# Designing a minibinder against CglE

The target is the adventurous gliding motility protein CglE from a Deltaproteobacteria bacterium.

Target sequence: MLLALLIAATPWLEMSGGPVFVGHGSASGSRGPMARIDLGIPLADRLAVEGWLSGYMSGPARAPGDTAVMSLGAGARFLMARFGSQTGFWAHAGAGWAPYVGYGGRSGPTAFAGALLSFQPFLKRFSLGVEADAYVWSNILGPDSAVGLAVLPYLRCSF

Starting binder sequence: SKKKILFYLKIFANAIKISLSVPESDDEDEQDEKTAKKFTKFLDKVLEEDEDLSDSQKRVLRSFKKFIENNYGKPDPGEFIEFMALLALN

Co-folded model of the target and the binder:
């Protein structure tokens, strides 16, 4: 039943990329590109759930043994306001995990919260816009928590 | 680069402007078809008239035109990922 409902839903795929600036913790001053992939399922007119995957390439690397931090998880997205027929302001938040495979590496929780400004109907099934997200990486970019701001233009396609 | 980013922001702004210029219709497929035609004509005009386009910018615009022509009605996830990858690499 649940799987059949997910197959029958009209999910979207959203892809984004842009800079991250880390401004808290032992990794403060780290910056580099992030990319996100987000698969979303609308549950109501103003509410969706999402699965997400993010990659942040720190440069110069401050994470032990790696130049990139990969995280994945789940979240929710809520439409806060609508401006005209085509423009929306969304909030979203999510939590997940940055896994590491290998001896002595770091892994830990990742969370984000942020806002998106969406121009929803470029075409019926397409949206574009920009999001700004605060990320927290715990035990990943150092033994403490790192906080970064990501500013990510995106394109979304509904199926 | 700032010039590349500004160029693509202008393209997106025109996509929004063109979308707003198409009258709302009870037939959403007809509305999307009109929007797609206007936008691909705009891309053709940019490709034809803008003398300062790099080879990279031309590849992206041609790919975007083809993606819109083939996917405005029933998008294919693989084609969307492919276009996004080309955009990221250029």
């Amino acid at each position: 039943m649940l799987l059949a409902l997910l197959i029958a839903a009209t999910p979207w795929l959203e892809m984004s990329g842009g800079p991250v600036f880390v401004g808290h913790g032992s990794a403060s001053g780290s910056r580099g590109p992030m990319a996100r992939i987000d698969l979303g399922i609308p549950l109501a007119d103003r509410l969706a759930v999402e699965g997400w995957l993010s990659g942040y390439m720190s440069g110069p690397a401050r994470a032990p043994g790696d130049t990139a931090v990969m995280s994945l998880g789940a979240g929710a997205r809520f439409l806060m306001a609508r401006f005209g027929s085509q423009t929306g302001f969304w909030a979203h938040a999510g939590a997940g995990w940055a896994p590491y495979v290998g001896y002595g590496g770091r892994s830990g929780p990742t969370a984000f919260a942020g806002a998106l400004l969406s121009f929803q109907p470029f075409l019926k099934r397409f949206s574009l816009g920009v999001e700004a997200d605060a990320y927290v990486w715990s035990n990943i970019l150092g033994p403490d928590s790192a906080v970064g701001l990501a500013v990510l233009p995106y394109l979304r396609c509904s199926f | 680069s700032k010039k590349k980013i500004l160029f693509y922001l202008k393209i997106f702004a025109n996509a929004i402007k063109i979308s707003l210029s198409v009258p709302e219709s009870d037939d959403e497929d007809e509305q999307d078809e009109k929007t797609a035609k206007k936008f691909t004509k705009f891309l053709d005009k940019v490709l034809e008239e803008d003398e300062d386009l790099s080879d990279s910018q031309k590849r992206v615009l041609r790919s975007f035109k083809k993606f819109i022509e083939n996917n405005y009605g029933k998008p294919d996830p693989g084609e969307f990922i492919e276009f996004m990858a080309l955009l990221a690499l250029n």

All structures and binding outcomes here are computed predictions, not measurements.

## 1. F67E

In the F67E variant, the binder's predicted hold on the target is weaker. F67, in binder helix 3, rests against target F126, whereas the glutamate yields no reliable pose. A charge is probably a poor partner for that aromatic ring. The starting design remains the baseline.

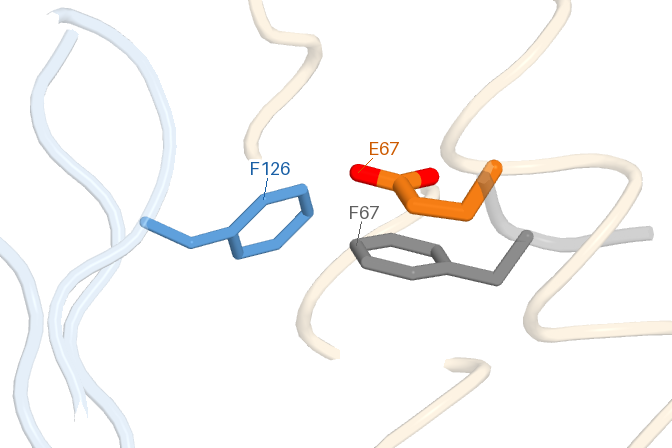
F67E beside target F126, with the old side chain gray, the new one orange and target residues blue. Throughout, dashed lines are the polar contacts of just the one model drawn; the text counts only contacts that most of the models share.

## 2. Q57M, G73L and K74N

Edited by Q57M, G73L and K74N, the binder is predicted to bind more strongly, and this becomes the baseline. Position 57, in helix 3, stays off the target. In the following loop, L73 keeps glycine's backbone hydrogen bond to target R125, which N74 now grazes. Binder I68 gains target F126, while S19 loses its hydrogen bond to target F122 and E28 leaves target K124. No single replacement can take the credit.

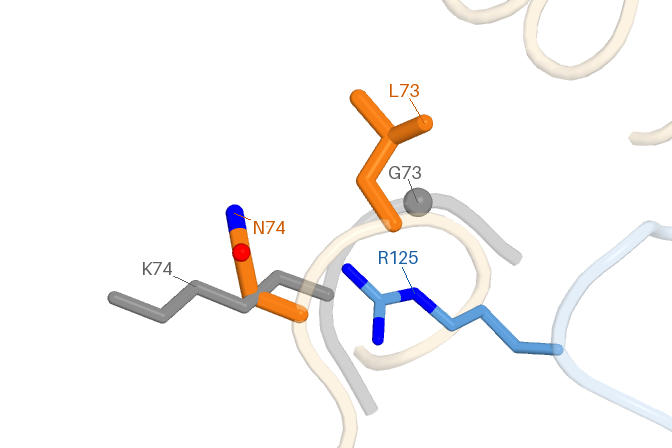
G73L and K74N near target R125.

## 3. F39I

The computed outcome of F39I is a less stable complex. Both side chains touch target F122 from helix 2, but with isoleucine, binder F12 loses target L128 and binder I68 loses target L123 and F126. The larger, flat ring may support the surrounding packing. F39 stays.

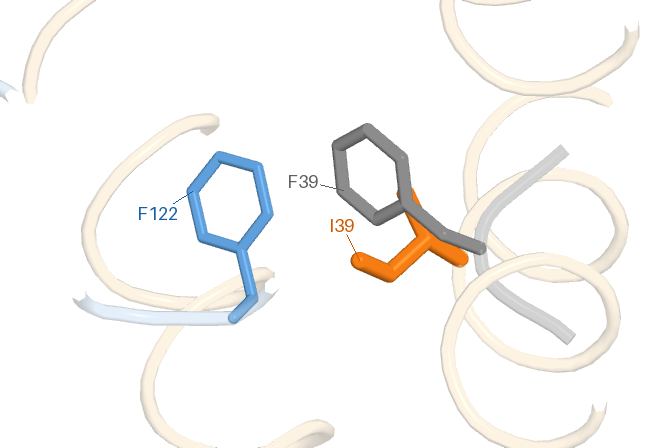
F39I beside target F122.

## 4. E69K, P75S and P77A

Together, E69K, P75S and P77A are predicted to weaken binding, and none is kept. Position 69, in helix 3, makes no lasting contact either way. The loop proline P75 lies against target R125, C157 and F159; serine retains only F159 and adds a hydrogen bond to the target's S158 backbone. In helix 4, A77 still reaches F159. Losing proline's packing and rigidity may outweigh the new bond, though the effects cannot be separated.

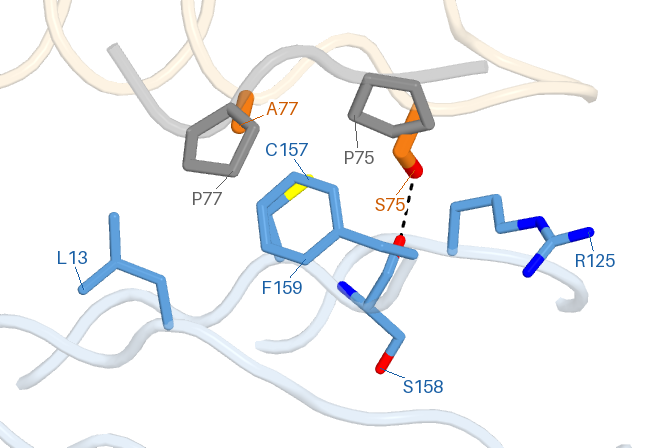
P75S and P77A with target L13, R125, C157, S158 and F159.

## 5. F67Y

In the F67Y variant, the modelled hold on the target is stronger, making it the new baseline. Unlike glutamate, tyrosine preserves the ring against target F126. Binder F12 and F64 now meet F126 too, while I68 lets go. The hydroxyl shows no hydrogen bond to the target, so the gain may come from rearranged aromatic packing.

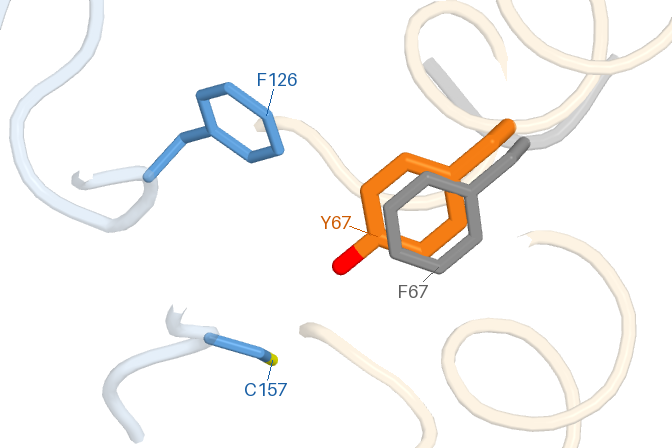
F67Y with target F126 and C157.

## 6. F83Y

With F83Y, the binder is expected to bind much less strongly. F83, in helix 4, only brushes target L155, and the tyrosine variant cannot be placed with confidence. So light a contact hardly explains the loss; perhaps the hydroxyl disturbs nonpolar packing within the binder. F83 stays.

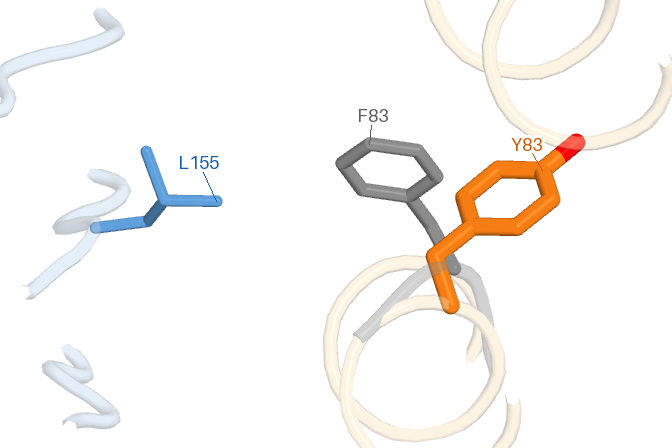
F83Y beside target L155.

## 7. F39E

F39E greatly destabilizes the predicted complex and is dropped. The helix 2 ring that lay against target F122 becomes a carboxylate, and no dependable pose emerges. Isoleucine at least kept that contact, which suggests the site needs nonpolar character as well as size.

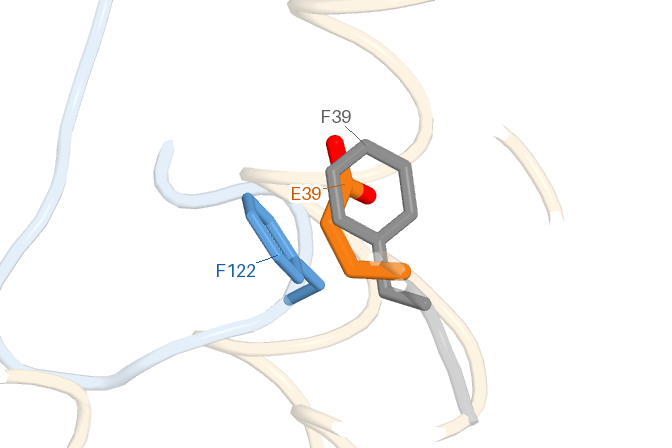
F39E near target F122, with the variant laid onto the earlier design's pose.

## 8. E28D, T35N and Y67F

The combination of E28D, T35N and Y67F weakens predicted binding, so the baseline stands. In helix 2, E28 touches target L3, whereas the shorter aspartate just skims target K124. N35 gains a hydrogen bond to the target's F122 backbone but gives up threonine's contact with target L123. F67 still meets target F126, though binder F12 no longer does. Undoing the favorable tyrosine plausibly contributes.

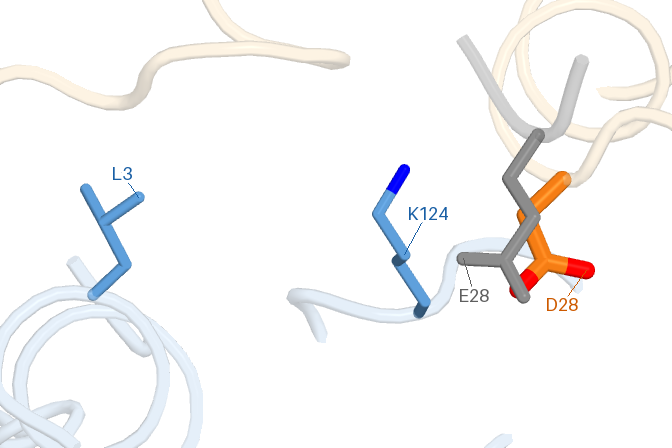
E28D with target L3 and K124.

## 9. M84L

In the M84L variant, the predicted hold is far weaker. M84, in helix 4, nestles against target M15 and L155 on the strands, while leucine gives no trustworthy pose. Both are hydrophobic, so shape is the likely issue: a flexible, unbranched chain may fit where a branched one cannot. M84 stays.

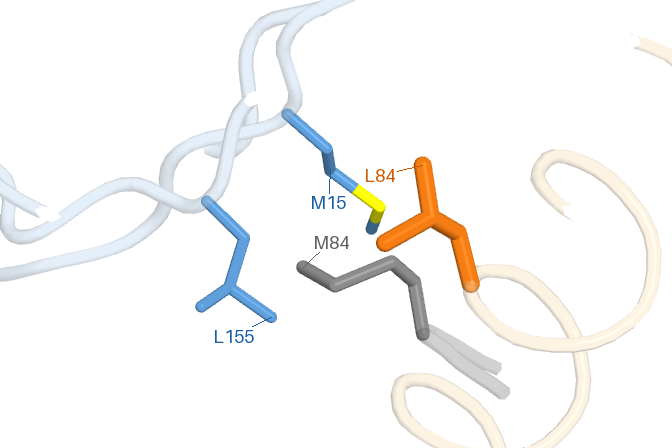
M84L with target M15 and L155.

## 10. E28K

Edited by E28K, the binder is predicted to bind much less strongly, and the replacement is discarded. Glutamate's contact with target L3 disappears, and lysine finds no lasting partner. That alone seems too little for such a drop; repulsion between the new positive charge and nearby target K124 may add to it.

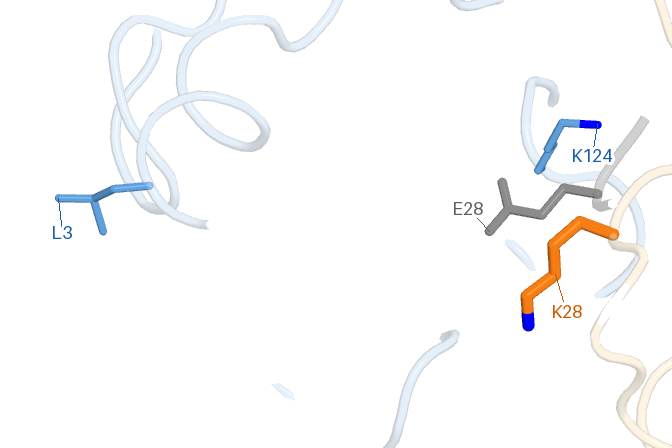
E28K with target L3 and K124.

## 11. F12I, A15I and I16Y

The computed outcome of F12I, A15I and I16Y, all in helix 1, is a less stable complex. F12 covers target F126 and L128, but isoleucine only grazes L128. Position 15 trades target F122 for P121, and Y16 keeps target F119 while losing P121. Binder S19 gains hydrogen bonds to target Q86 and the P121 backbone, apparently too little to offset the altered hydrophobic fit. The trio is dropped, with no single cause isolated.

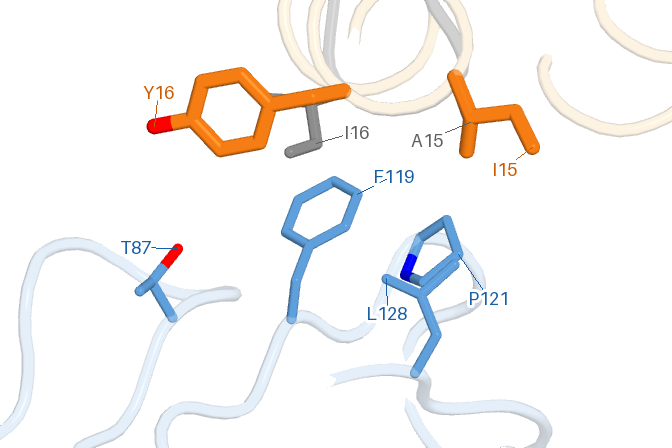
I16Y and A15I with target T87, F119, P121 and L128, the old binder laid onto the new pose.

## 12. F12L

F12L in the binder strengthens predicted binding and enters the baseline. Leucine keeps target L128 and exchanges target F126 for P121; binder Y67 also leaves F126. Leucine branches farther from the backbone than isoleucine and sits more comfortably in a helix, which may help it reach both P121 and L128. The isoleucine came with other replacements, however, so that comparison is tentative.

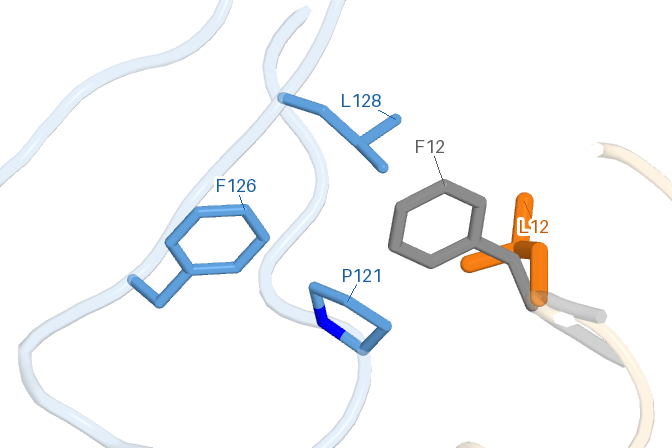
F12L with target P121, F126 and L128.

## 13. D32S

In the D32S variant, the modelled hold is far weaker. D32, in helix 2, touches target L123 and hydrogen bonds to the target's K124 backbone. Serine keeps the bond but shifts its packing to K124, while binder L12 and I16 lose target P121 and S19 loses target F122. The hydrogen bond alone seems insufficient, and aspartate's charge and reach may both matter. D32 stays.

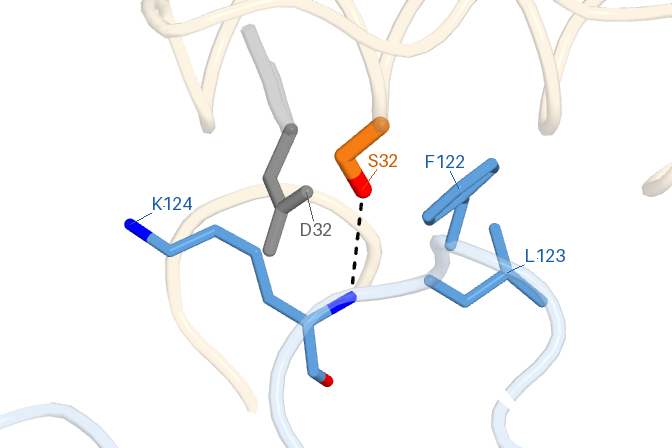
D32S with target F122, L123 and K124.

## 14. F39I

Given F39I on the current baseline, the binder is expected to bind much less strongly. Isoleucine again touches target F122, but the pose shifts: binder L12 and I16 leave target P121, and A15 leaves F122, despite new hydrogen bonds from binder S19. The ring probably helps seat the target loop against helix 1, and it is retained.

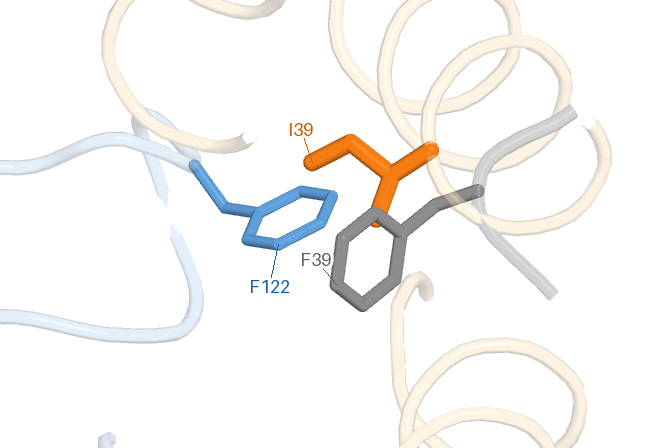
F39I next to target F122.

## 15. F80K

F80K sharply destabilizes the predicted complex and is not kept. From helix 4, F80 spreads across target L13, M15, L155, R156 and C157. Lysine gives no credible pose, probably because it brings a positive charge to a largely nonpolar strand surface and lacks the ring's broad face.

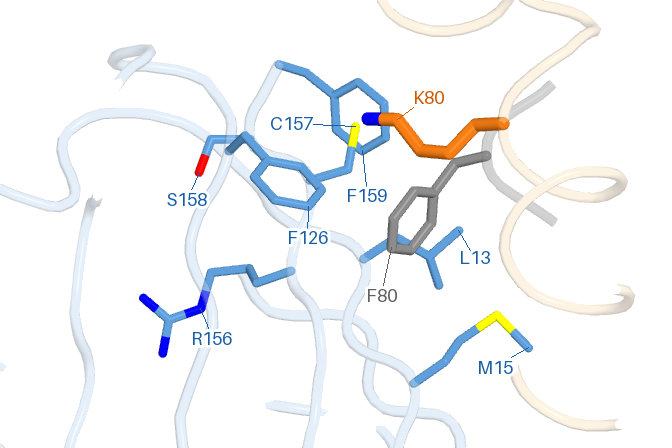
F80K with target L13, M15, F126 and R156 to F159, the variant laid onto the earlier design's pose.

## 16. D32E

D32E in the binder weakens predicted binding. Glutamate preserves the contact with target L123 and the bond to the target's K124 backbone, and also leans on K124, but binder D29 loses its salt bridge to that lysine. Keeping the charge costs less than serine did, yet the extra methylene seems to upset the local geometry. Aspartate stays.

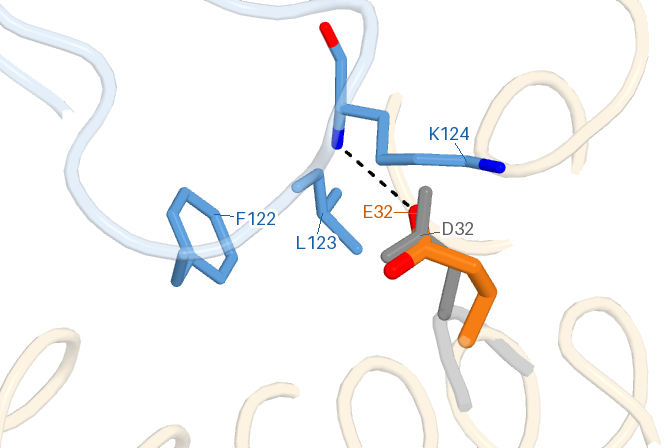
D32E with target F122, L123 and K124.

## 17. D32S, F39I and T40V

In the variant carrying D32S, F39I and T40V, all in helix 2, the predicted hold is far weaker. S32 keeps aspartate's contacts and adds a main-chain hydrogen bond with target F122, but I39 leaves F122 and scarcely reaches target L123. Position 40 stays clear of the target. Binder L12 and I16 again lose target P121. D32S and F39I were each costly alone, and nothing here rescues them, so the baseline is unchanged.

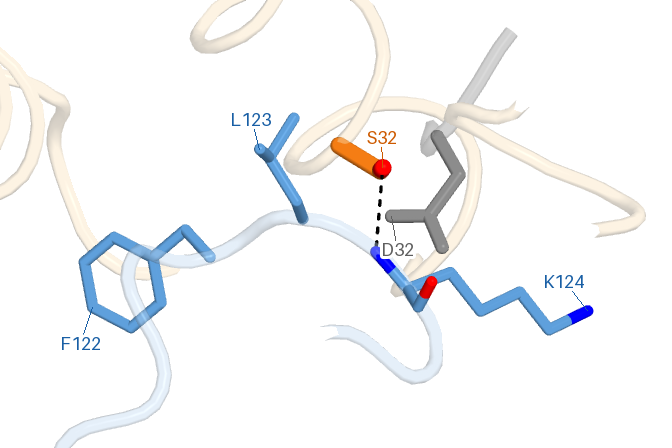
D32S among target F122, L123 and K124.

## 18. F80A

Edited by F80A, the binder is predicted to bind much less strongly. Of the ring's target partners, alanine keeps only C157, which binder P75 loses. A new salt bridge from binder D32 to target K124 and a contact from Y67 to C157 do not compensate. Since alanine adds no charge, the missing hydrophobic bulk is the likely cause. F80 stays.

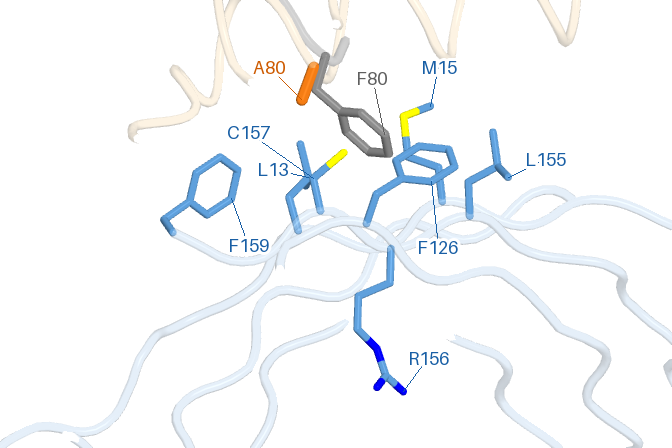
F80A with target L13, M15, F126, L155, R156, C157 and F159.

## The resulting design

The best design is variant 12, carrying F12L, Q57M, F67Y, G73L and K74N. Its predicted binding is far stronger than the starting design's, and its interface is modelled with confidence.

Final binder sequence: SKKKILFYLKILANAIKISLSVPESDDEDEQDEKTAKKFTKFLDKVLEEDEDLSDSMKRVLRSFKKYIENNYLNPDPGEFIEFMALLALN

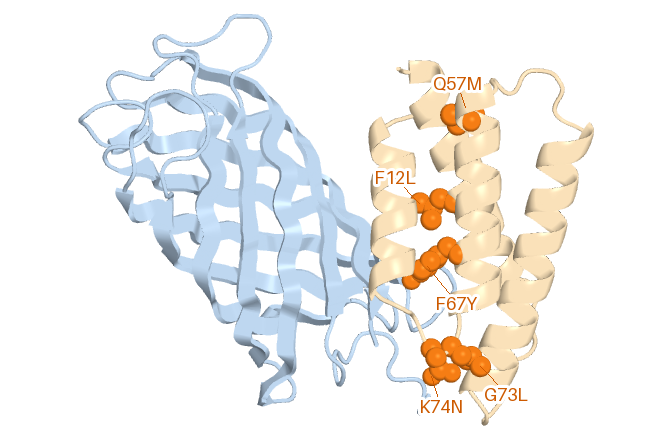
The whole final complex, target pale blue and binder pale orange, with side chains that differ from the start as orange spheres.

## What CglE wants from a binder

The predictions favor close hydrophobic fit in two regions. On the target strands around L13, M15 and L155, they favor a broad ring at binder position 80 and unbranched methionine at 84, with phenylalanine rather than tyrosine at 83. Binder P75 and P77 cover neighboring target F159 and seem worth keeping, though they were only replaced together.

Around the target's P121 to F126 loop, they favor phenylalanine at binder position 39 against F122, and leucine at 12 against P121 and L128, flanked by A15 and I16. Tyrosine is preferred at 67, although binder F64 is what finally contacts target F126. Target K124 appears best served by an acidic stretch, with binder D32 bonding to its backbone, D29 pairing with its charge and E28 retained nearby. The binder's backbone at 73 holds target R125.

The predictions argue against charges at binder positions 39, 67 and 80, smaller side chains at 39 and 80, lysine at 28, and either shortening or lengthening D32. Extra hydrogen bonds repeatedly fail to make up for disturbed packing.